# Substitutions in a minibinder against a Colletotrichum Nudix hydrolase domain-containing protein

Target sequence: MAPSALPEEPQMFITSCGTVTVDLNARRVLLVYNKRHRIHQLPKGRKNIGEDLLAAALRETREETGVVVTPIPLQIRTRATPADAPPGAPDITEETDSTEPVAVCHYPDPNSGAMKMVFYFVVEGRSGLAPNGWTGEDRSKFDIIWVDFAEAADKLAFKEDGMVVTKALEDLRVSGYDA

Starting binder: MTLKEKVLKTFKDFFGIDDDNEDNFTVTKDKDNIIQVITKDGRYVHYFDKDGELLVSIEFFYLH

Modelled complex:
Amino acid sequence: MAPSALPEEPQMFITSCGTVTVDLNARRVLLVYNKRHRIHQLPKGRKNIGEDLLAAALRETREETGVVVTPIPLQIRTRATPADAPPGAPDITEETDSTEPVAVCHYPDPNSGAMKMVFYFVVEGRSGLAPNGWTGEDRSKFDIIWVDFAEAADKLAFKEDGMVVTKALEDLRVSGYDA
Amino acid sequence: MTLKEKVLKTFKDFFGIDDDNEDNFTVTKDKDNIIQVITKDGRYVHYFDKDGELLVSIEFFYLH
């Protein structure tokens, strides 16, 4: 298959959302084991029409893993512009209690060649609870594991997943969490 | 196209970074021959395969 990095037809996008899910008390990261490909990856899936990015990330995580998750507020420094910024405002803005995504990954979809974007959010879940909302279809596709903070990035098959986990744990630590 | 030229073009095309100063990013190669290129501030990352073909790009939204 020849992935298309530069489309020659009308541009097609796939927007997906996923999470770095942590249990802060247990100091563990939630991974999914893809049974078909026999790899560990982060929970993620396509956004529905009209669905907010964060809502999609929370829904996909619950459906794929049975873990109910909530966003973790983070301390951020961002180049985003406050709505009321005066002329000459600083290029970098500090925002508290942000639930913005920590990262977006871009790559061509290997099957269709469409540009795929995956937005990742940092969320909190609790290990050891009975599954709640795990769909039958996704349970047939995925197992779950909780992996210690120090080991999670190395267990993930894709380099970008490991980098996102590493950065998410750093963002948690900078925000004052025990990461 | 050389790896340097691919790196510069990729940052320009994906992130709008029109900076031909090579000191603004770090290049490393891992044990699997995957090439990682990171901007100095850590905000933008590209991964290339051993042949210099782009695999994935990341933008991080939180700065430190």

All structures and effects on binding here are computed, and none has been tested experimentally.

## S57P+E59Y

Within the binder, S57P+E59Y sharply decreases predicted affinity, and no reliable complex emerges. Ser57 and Glu59, in the binder's fourth strand, originally form backbone hydrogen bonds with target His106 and Val104. Proline lacks an amide hydrogen and may disrupt this pairing, though its effect isn't separated from tyrosine's.

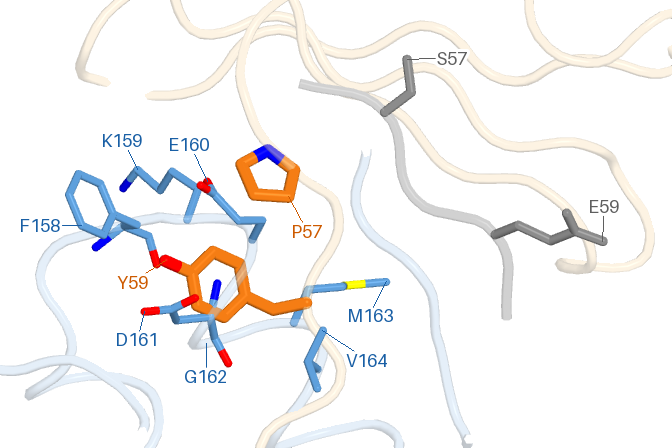
S57P+E59Y overlaid on the earlier pose near target Lys159, Glu160 and Met163, with old side chains gray, new ones orange and target residues blue. These views use one predicted model apiece and draw its polar contacts as dashes; the text goes by what most predictions agree on, which may be fewer bonds.

## K31D+Y47L+V56A+L63E

With K31D+Y47L+V56A+L63E, predicted affinity rises, making this the best design so far. Near the binder's C-terminus, Glu63 trades leucine's packing for a salt bridge to target Arg79 and keeps the backbone bond to Arg77. Binder Leu47 adds target Glu160 to its Lys159 contact, Ala56 gives up target Tyr107, and Asp31 makes no lasting contact. The charge pairing plausibly helps, but isn't tested alone.

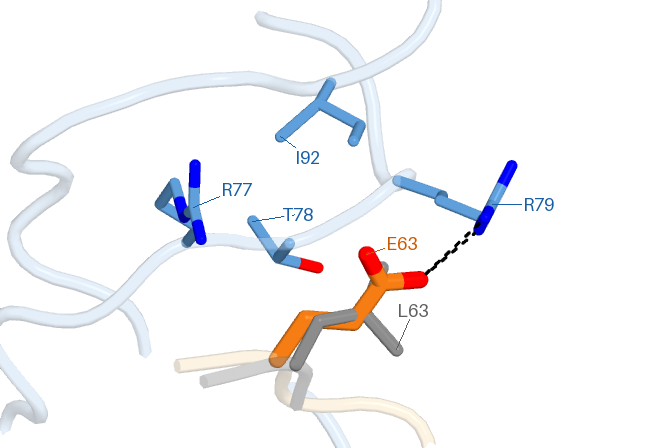
L63E with target Arg77, Thr78, Arg79 and Ile92.

## V45S+S57L+E59D+E63S

Compared with the best design so far, V45S+S57L+E59D+E63S computes as strongly negative for binding. Binder Ser45 only grazes target Met163, which valine packed against, and Ser63 loses the bonds to target Arg77 and Arg79. Leu57 and Asp59 stay paired with the target strand, but binder Phe61 loses its backbone bond to Val102. These scattered losses may add up.

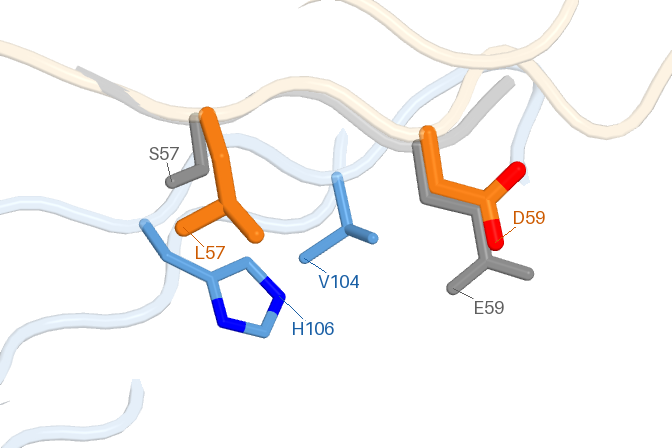
S57L and E59D with target Val104 and His106.

## Q36D+L54K+H64N

Should the binder carry Q36D+L54K+H64N, its affinity is predicted to fall steeply. Asp36 largely leaves target Met163, while Asn64 keeps the hydrogen bond to target Asp171 but loses Glu170. Binder Tyr62 also loses some packing. Position 54 has no stable target contact before or after, and the contacts don't single out a cause.

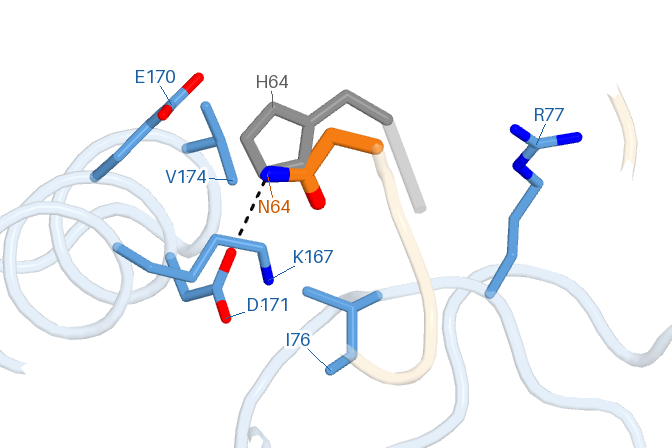
H64N with target Glu170, Asp171 and Val174.

## L47K+F60Q+F61R+Y62E

L47K+F60Q+F61R+Y62E yields a much looser binder in the model, with no trustworthy placement. The binder's Phe60, Phe61 and Tyr62 normally cover a largely hydrophobic target surface including Ile76, Val102, Ala103 and Val164. Polar and charged replacements probably suit it poorly, and Lys47 puts a positive charge where leucine met target Lys159.

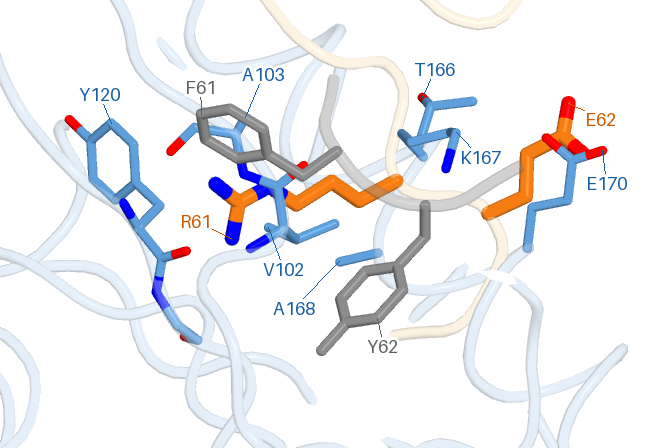
F61R and Y62E overlaid on the earlier pose near target Val102, Ala103 and Lys167.

## V45L+L47F+A56K+Y62F

After V45L+L47F+A56K+Y62F, the binder is expected to hold on far more loosely, and its position is uncertain. Phe62 lacks the hydroxyl that lets tyrosine hydrogen-bond to target Ser98 and the Glu100 backbone. The other substitutions enlarge side chains facing the target helix at Lys159, Glu160 and Met163, so crowding could also contribute.

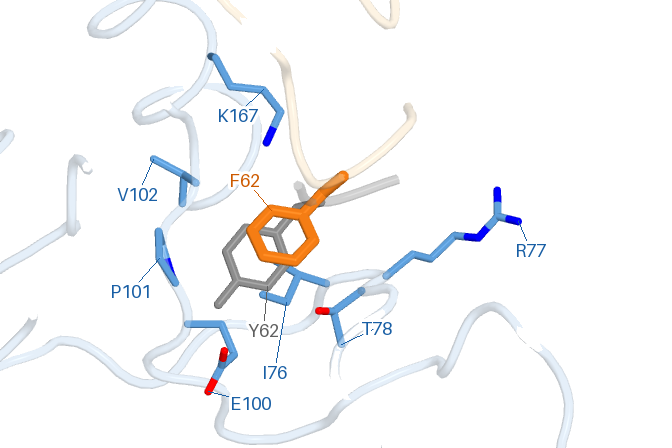
Y62F with target Ile76, Glu100, Val102 and Lys167.

## A56Y+S57D+E59P+F61Y

Within the binder, A56Y+S57D+E59P+F61Y greatly decreases predicted affinity, leaving no dependable pose. Proline again enters the pairing strand, now where Glu59 bonds to target Val104. Tyr61 also brings a hydroxyl to phenylalanine's nonpolar site by target Phe119. Either could hurt, as could the changes at 56 and 57.

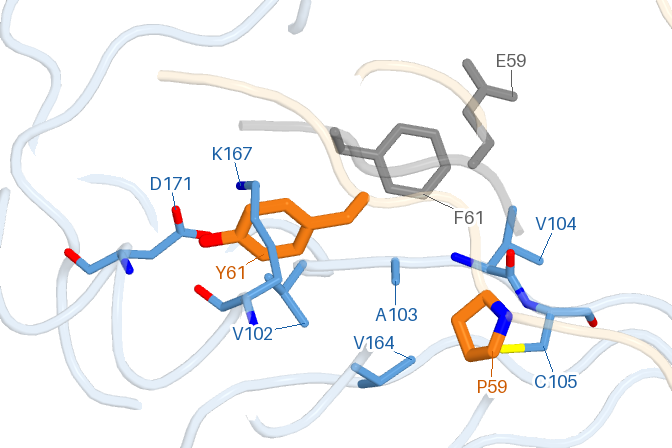
E59P and F61Y overlaid on the earlier pose near target Val102, Ala103 and Val104.

## A56F+S57L

With A56F+S57L, modelled affinity falls a long way. Binder Phe56 adds packing against target Tyr107 while retaining Glu160, and Leu57 adds packing against His106 while retaining its backbone bond. These gains don't explain the result, and show that more contact need not mean a better prediction.

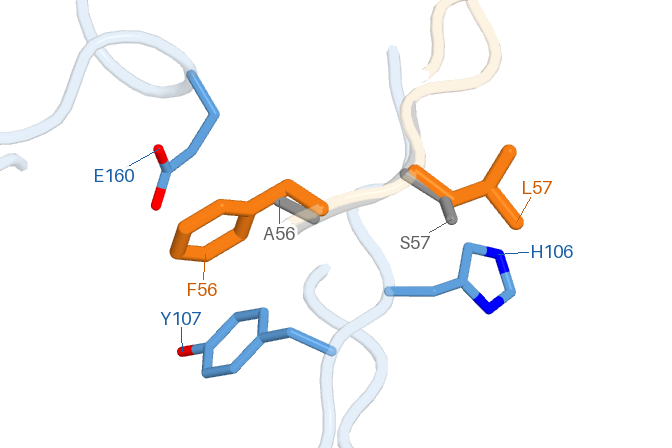
A56F+S57L with target His106, Tyr107 and Glu160.

## F60V+Y62A+H64I

The computed outcome of F60V+Y62A+H64I is heavily negative for binding, with no convincing complex. Val60 shrinks the side chain lying against target Met163, Val164 and Lys167, Ala62 removes the ring beside Ile76, and Ile64 cannot reproduce histidine's hydrogen bond to Asp171. Lost aromatic packing is a likely contributor.

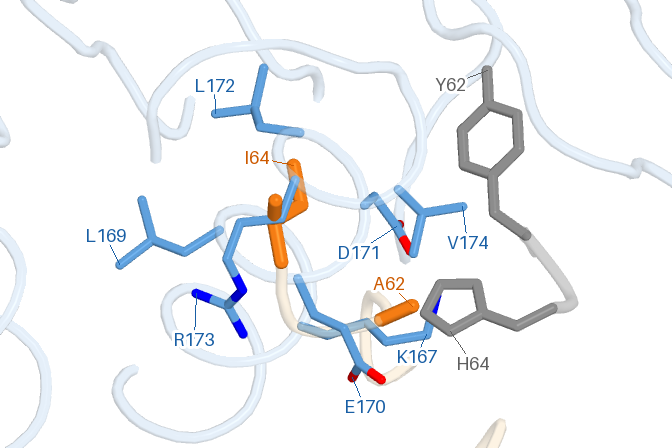
Y62A and H64I overlaid on the earlier pose near target Lys167, Asp171 and Val174.

## I38V+S57K+F60W+Y62E

Should the binder carry I38V+S57K+F60W+Y62E, its predicted affinity drops sharply and its placement becomes unreliable. Glu62 puts an acid where tyrosine packed near target Glu100 and Asp171, which may be repulsive. Trp60 could overfill phenylalanine's site. Lys57 alters the pairing strand, while Ile38 had no regular target contact to lose.

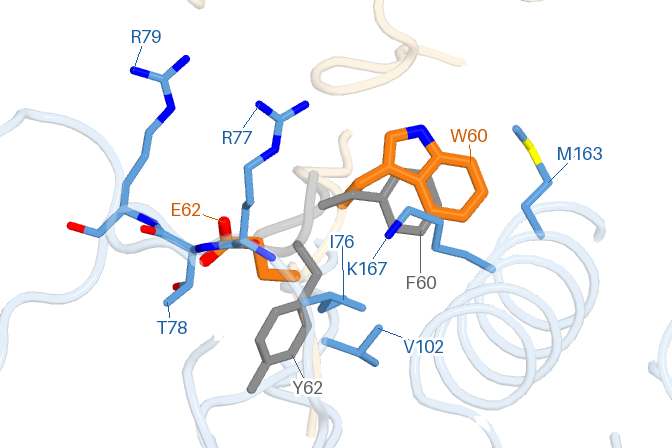
F60W and Y62E overlaid on the earlier pose near target Ile76, Val102, Met163 and Lys167.

## A56G+I58P+F61L

A56G+I58P+F61L yields a far weaker predicted binder that finds no settled pose. Binder Ile58 normally packs between target Cys105, Glu160 and Met163. Proline there and flexible glycine at 56 may destabilize the strand, while Leu61 removes the ring that met target Pro101 through Val104 and Phe119.

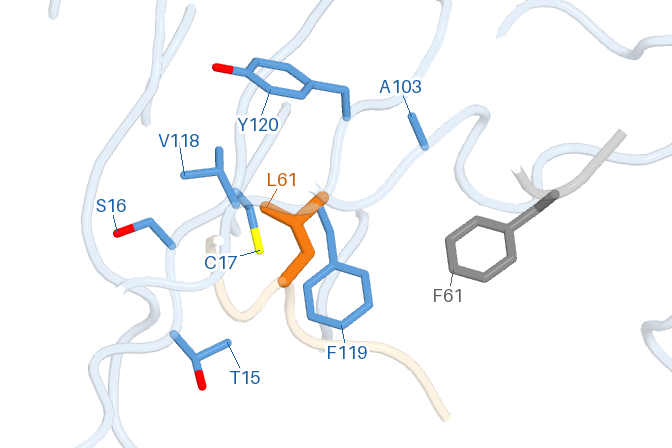
F61L overlaid on the earlier pose near target Ala103 and Phe119.

## D30L+Y62L

After D30L+Y62L, the modelled grip on the target is much looser, and the binding mode is unclear. Leu30 cannot form aspartate's salt bridge to target Lys159, and Leu62 offers neither tyrosine's ring nor its hydroxyl. Hydrophobicity alone may be insufficient at 62, although the two losses are confounded.

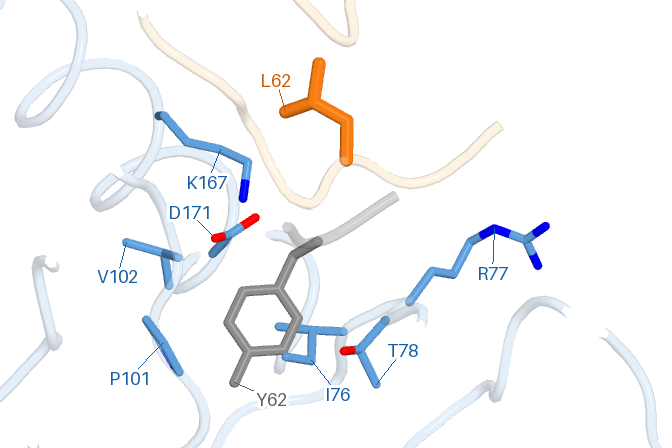
Y62L with target Ile76, Val102, Lys167 and Asp171.

## E59L+E63D+H64R

Within the binder, E59L+E63D+H64R markedly decreases predicted affinity. Leu59 keeps its backbone bond and gains packing on target Val104, but the binder's tail loses its hold. The shorter Asp63 misses the bonds to target Arg77 and Arg79, and Arg64 leaves Glu170, Asp171 and Val174. Loosening both tail positions together may be the cost.

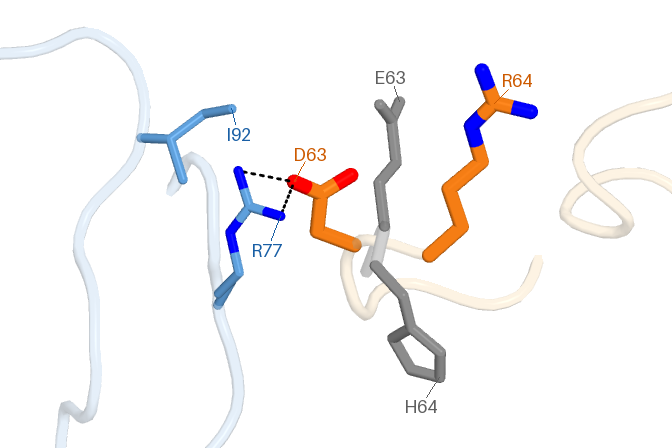
E63D and H64R near target Arg77 and Ile92, with the earlier binder overlaid on the new pose.

## D30N+I58V+F61A+E63K

With D30N+I58V+F61A+E63K, expected affinity falls substantially. Binder Asn30 and Lys63 lose the salt bridges to target Lys159 and Arg79. Val58 retains only target Cys105, and Ala61 only Val102, while neighboring Tyr62 loses its bond to the target's Glu100 backbone. Weaker packing and lost charge pairing probably both contribute.

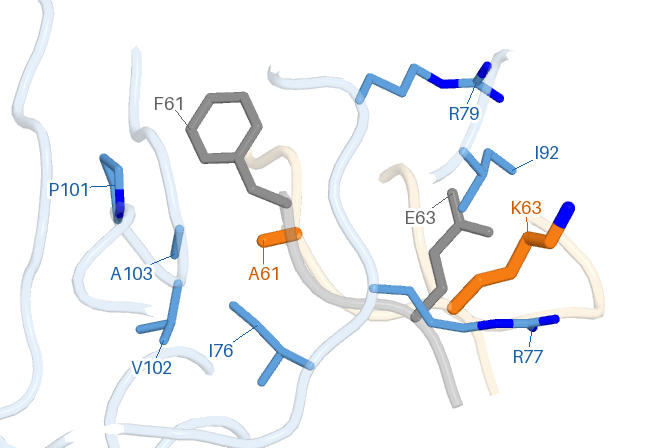
F61A and E63K with target Arg77, Arg79, Val102 and Ala103.

## H46S+H64N

H46S+H64N computes as positive for binding and becomes the best design so far. Binder position 46, in the third strand, has no persistent target contact either way. Asn64 only brushes target Arg77, Glu170 and Val174, without histidine's bond to Asp171. The contacts don't account for the gain, but H64N evidently doesn't always bring the decline seen with Q36D+L54K+H64N.

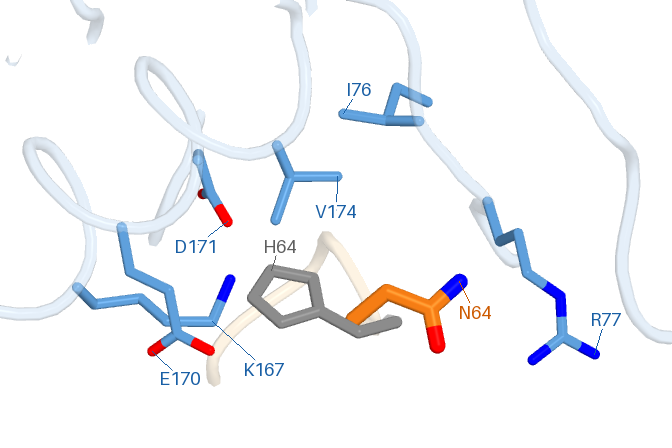
H64N with target Arg77, Glu170, Asp171 and Val174.

## L47Y+E63L+N64H

Should the binder carry L47Y+E63L+N64H, its predicted affinity holds about steady, so these reversions aren't kept. Tyr47 meets target Lys159 and Glu160 as leucine did. Leu63 loses the bonds to target Arg77 and Arg79, while His64 regains Asp171 and binder Asp32 picks up a salt bridge to Lys159. Gains and losses may cancel, and the Arg79 bridge appears dispensable in this setting.

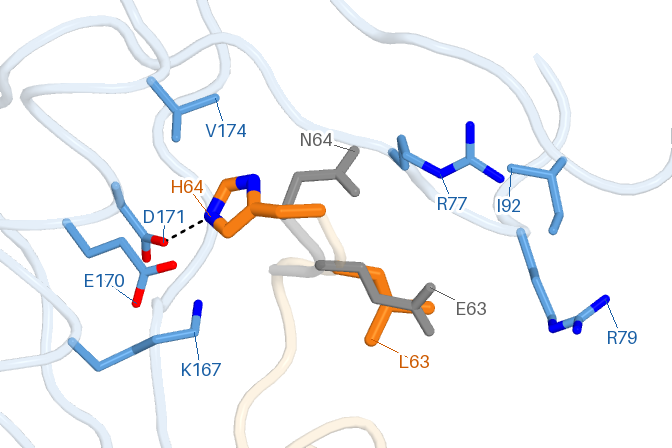
E63L and N64H with target Arg77, Arg79, Asp171 and Val174.

## V27I+Q36D+T39S

V27I+Q36D+T39S yields a tighter predicted binder and is carried forward. In the binder's second strand, Asp36 replaces glutamine's glancing contacts with a salt bridge to target Lys159, which binder Ile34 now packs against too. Positions 27 and 39 make no sustained target contact, so the bridge is the likeliest explanation. Q36D formed no such bridge alongside L54K and H64N, suggesting that context matters.

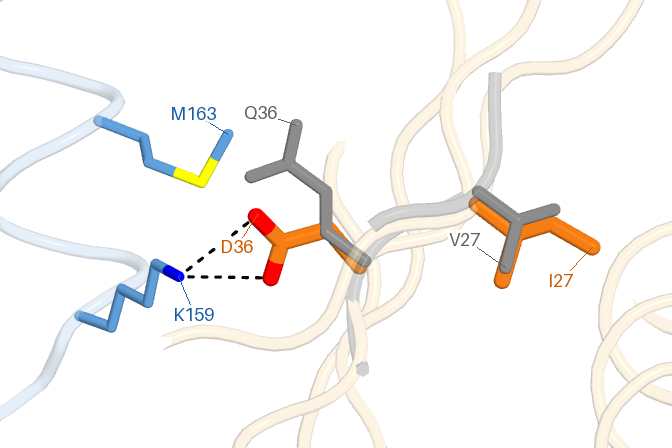
Q36D and V27I, with target Lys159 and Met163.

## K9R+I58V+Y62R+N64Y

After K9R+I58V+Y62R+N64Y, the binder is predicted to hold on more loosely than the best design so far. Arg62 forms salt bridges with target Glu170 and Asp171, but sits near positive Lys167 and gives up tyrosine's hydrogen bonds and much of its packing. Val58 again loses target Glu160 and Met163. Tyr64 trades Asp171 for bonds to Arg77 and Lys167, and Arg9 stays clear of the target. The new polar contacts apparently don't repay the losses.

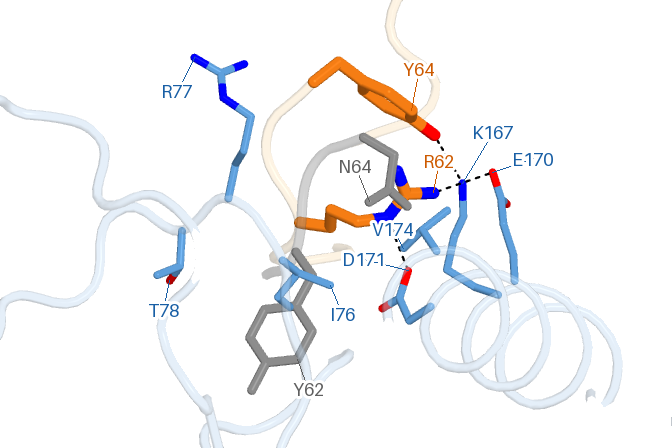
Y62R and N64Y with target Ile76, Lys167, Glu170 and Asp171.

## What this target wants from a binder

The best design overall combines V27I+K31D+Q36D+T39S+H46S+Y47L+V56A+L63E+H64N. Its modelled interface is confident, and it is predicted to bind far better than the starting binder.

Final sequence: MTLKEKVLKTFKDFFGIDDDNEDNFTITKDDDNIIDVISKDGRYVSLFDKDGELLASIEFFYEN

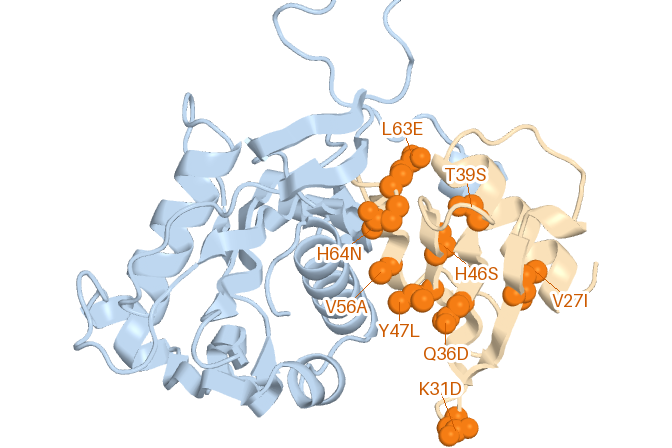
The final complex, with the target pale blue, the binder pale orange and side chains that differ from the start as orange spheres.

The predictions favor an intact binder strand whose residues 57, 59 and 61 pair with the backbone of target His106, Val104 and Val102. They favor hydrophobic Ile58, Phe60 and Phe61 against that strand and the adjacent helix, and Tyr62 for both its ring and its hydroxyl. Every mutant replacing one of these side chains fares worse, though always with other substitutions present.

Around this core, the models favor acidic Asp30 and Asp36 beside target Lys159, valine at 45 against Met163, and a small residue such as alanine at 56. There is more latitude at 47 (leucine or tyrosine), 63 (glutamate facing target Arg79, or leucine) and 64 (asparagine or histidine near target Asp171).

They disfavor mutants with proline in the pairing strand, bulky residues at 56 and 57, or small or charged replacements for the aromatic run at 60 to 62.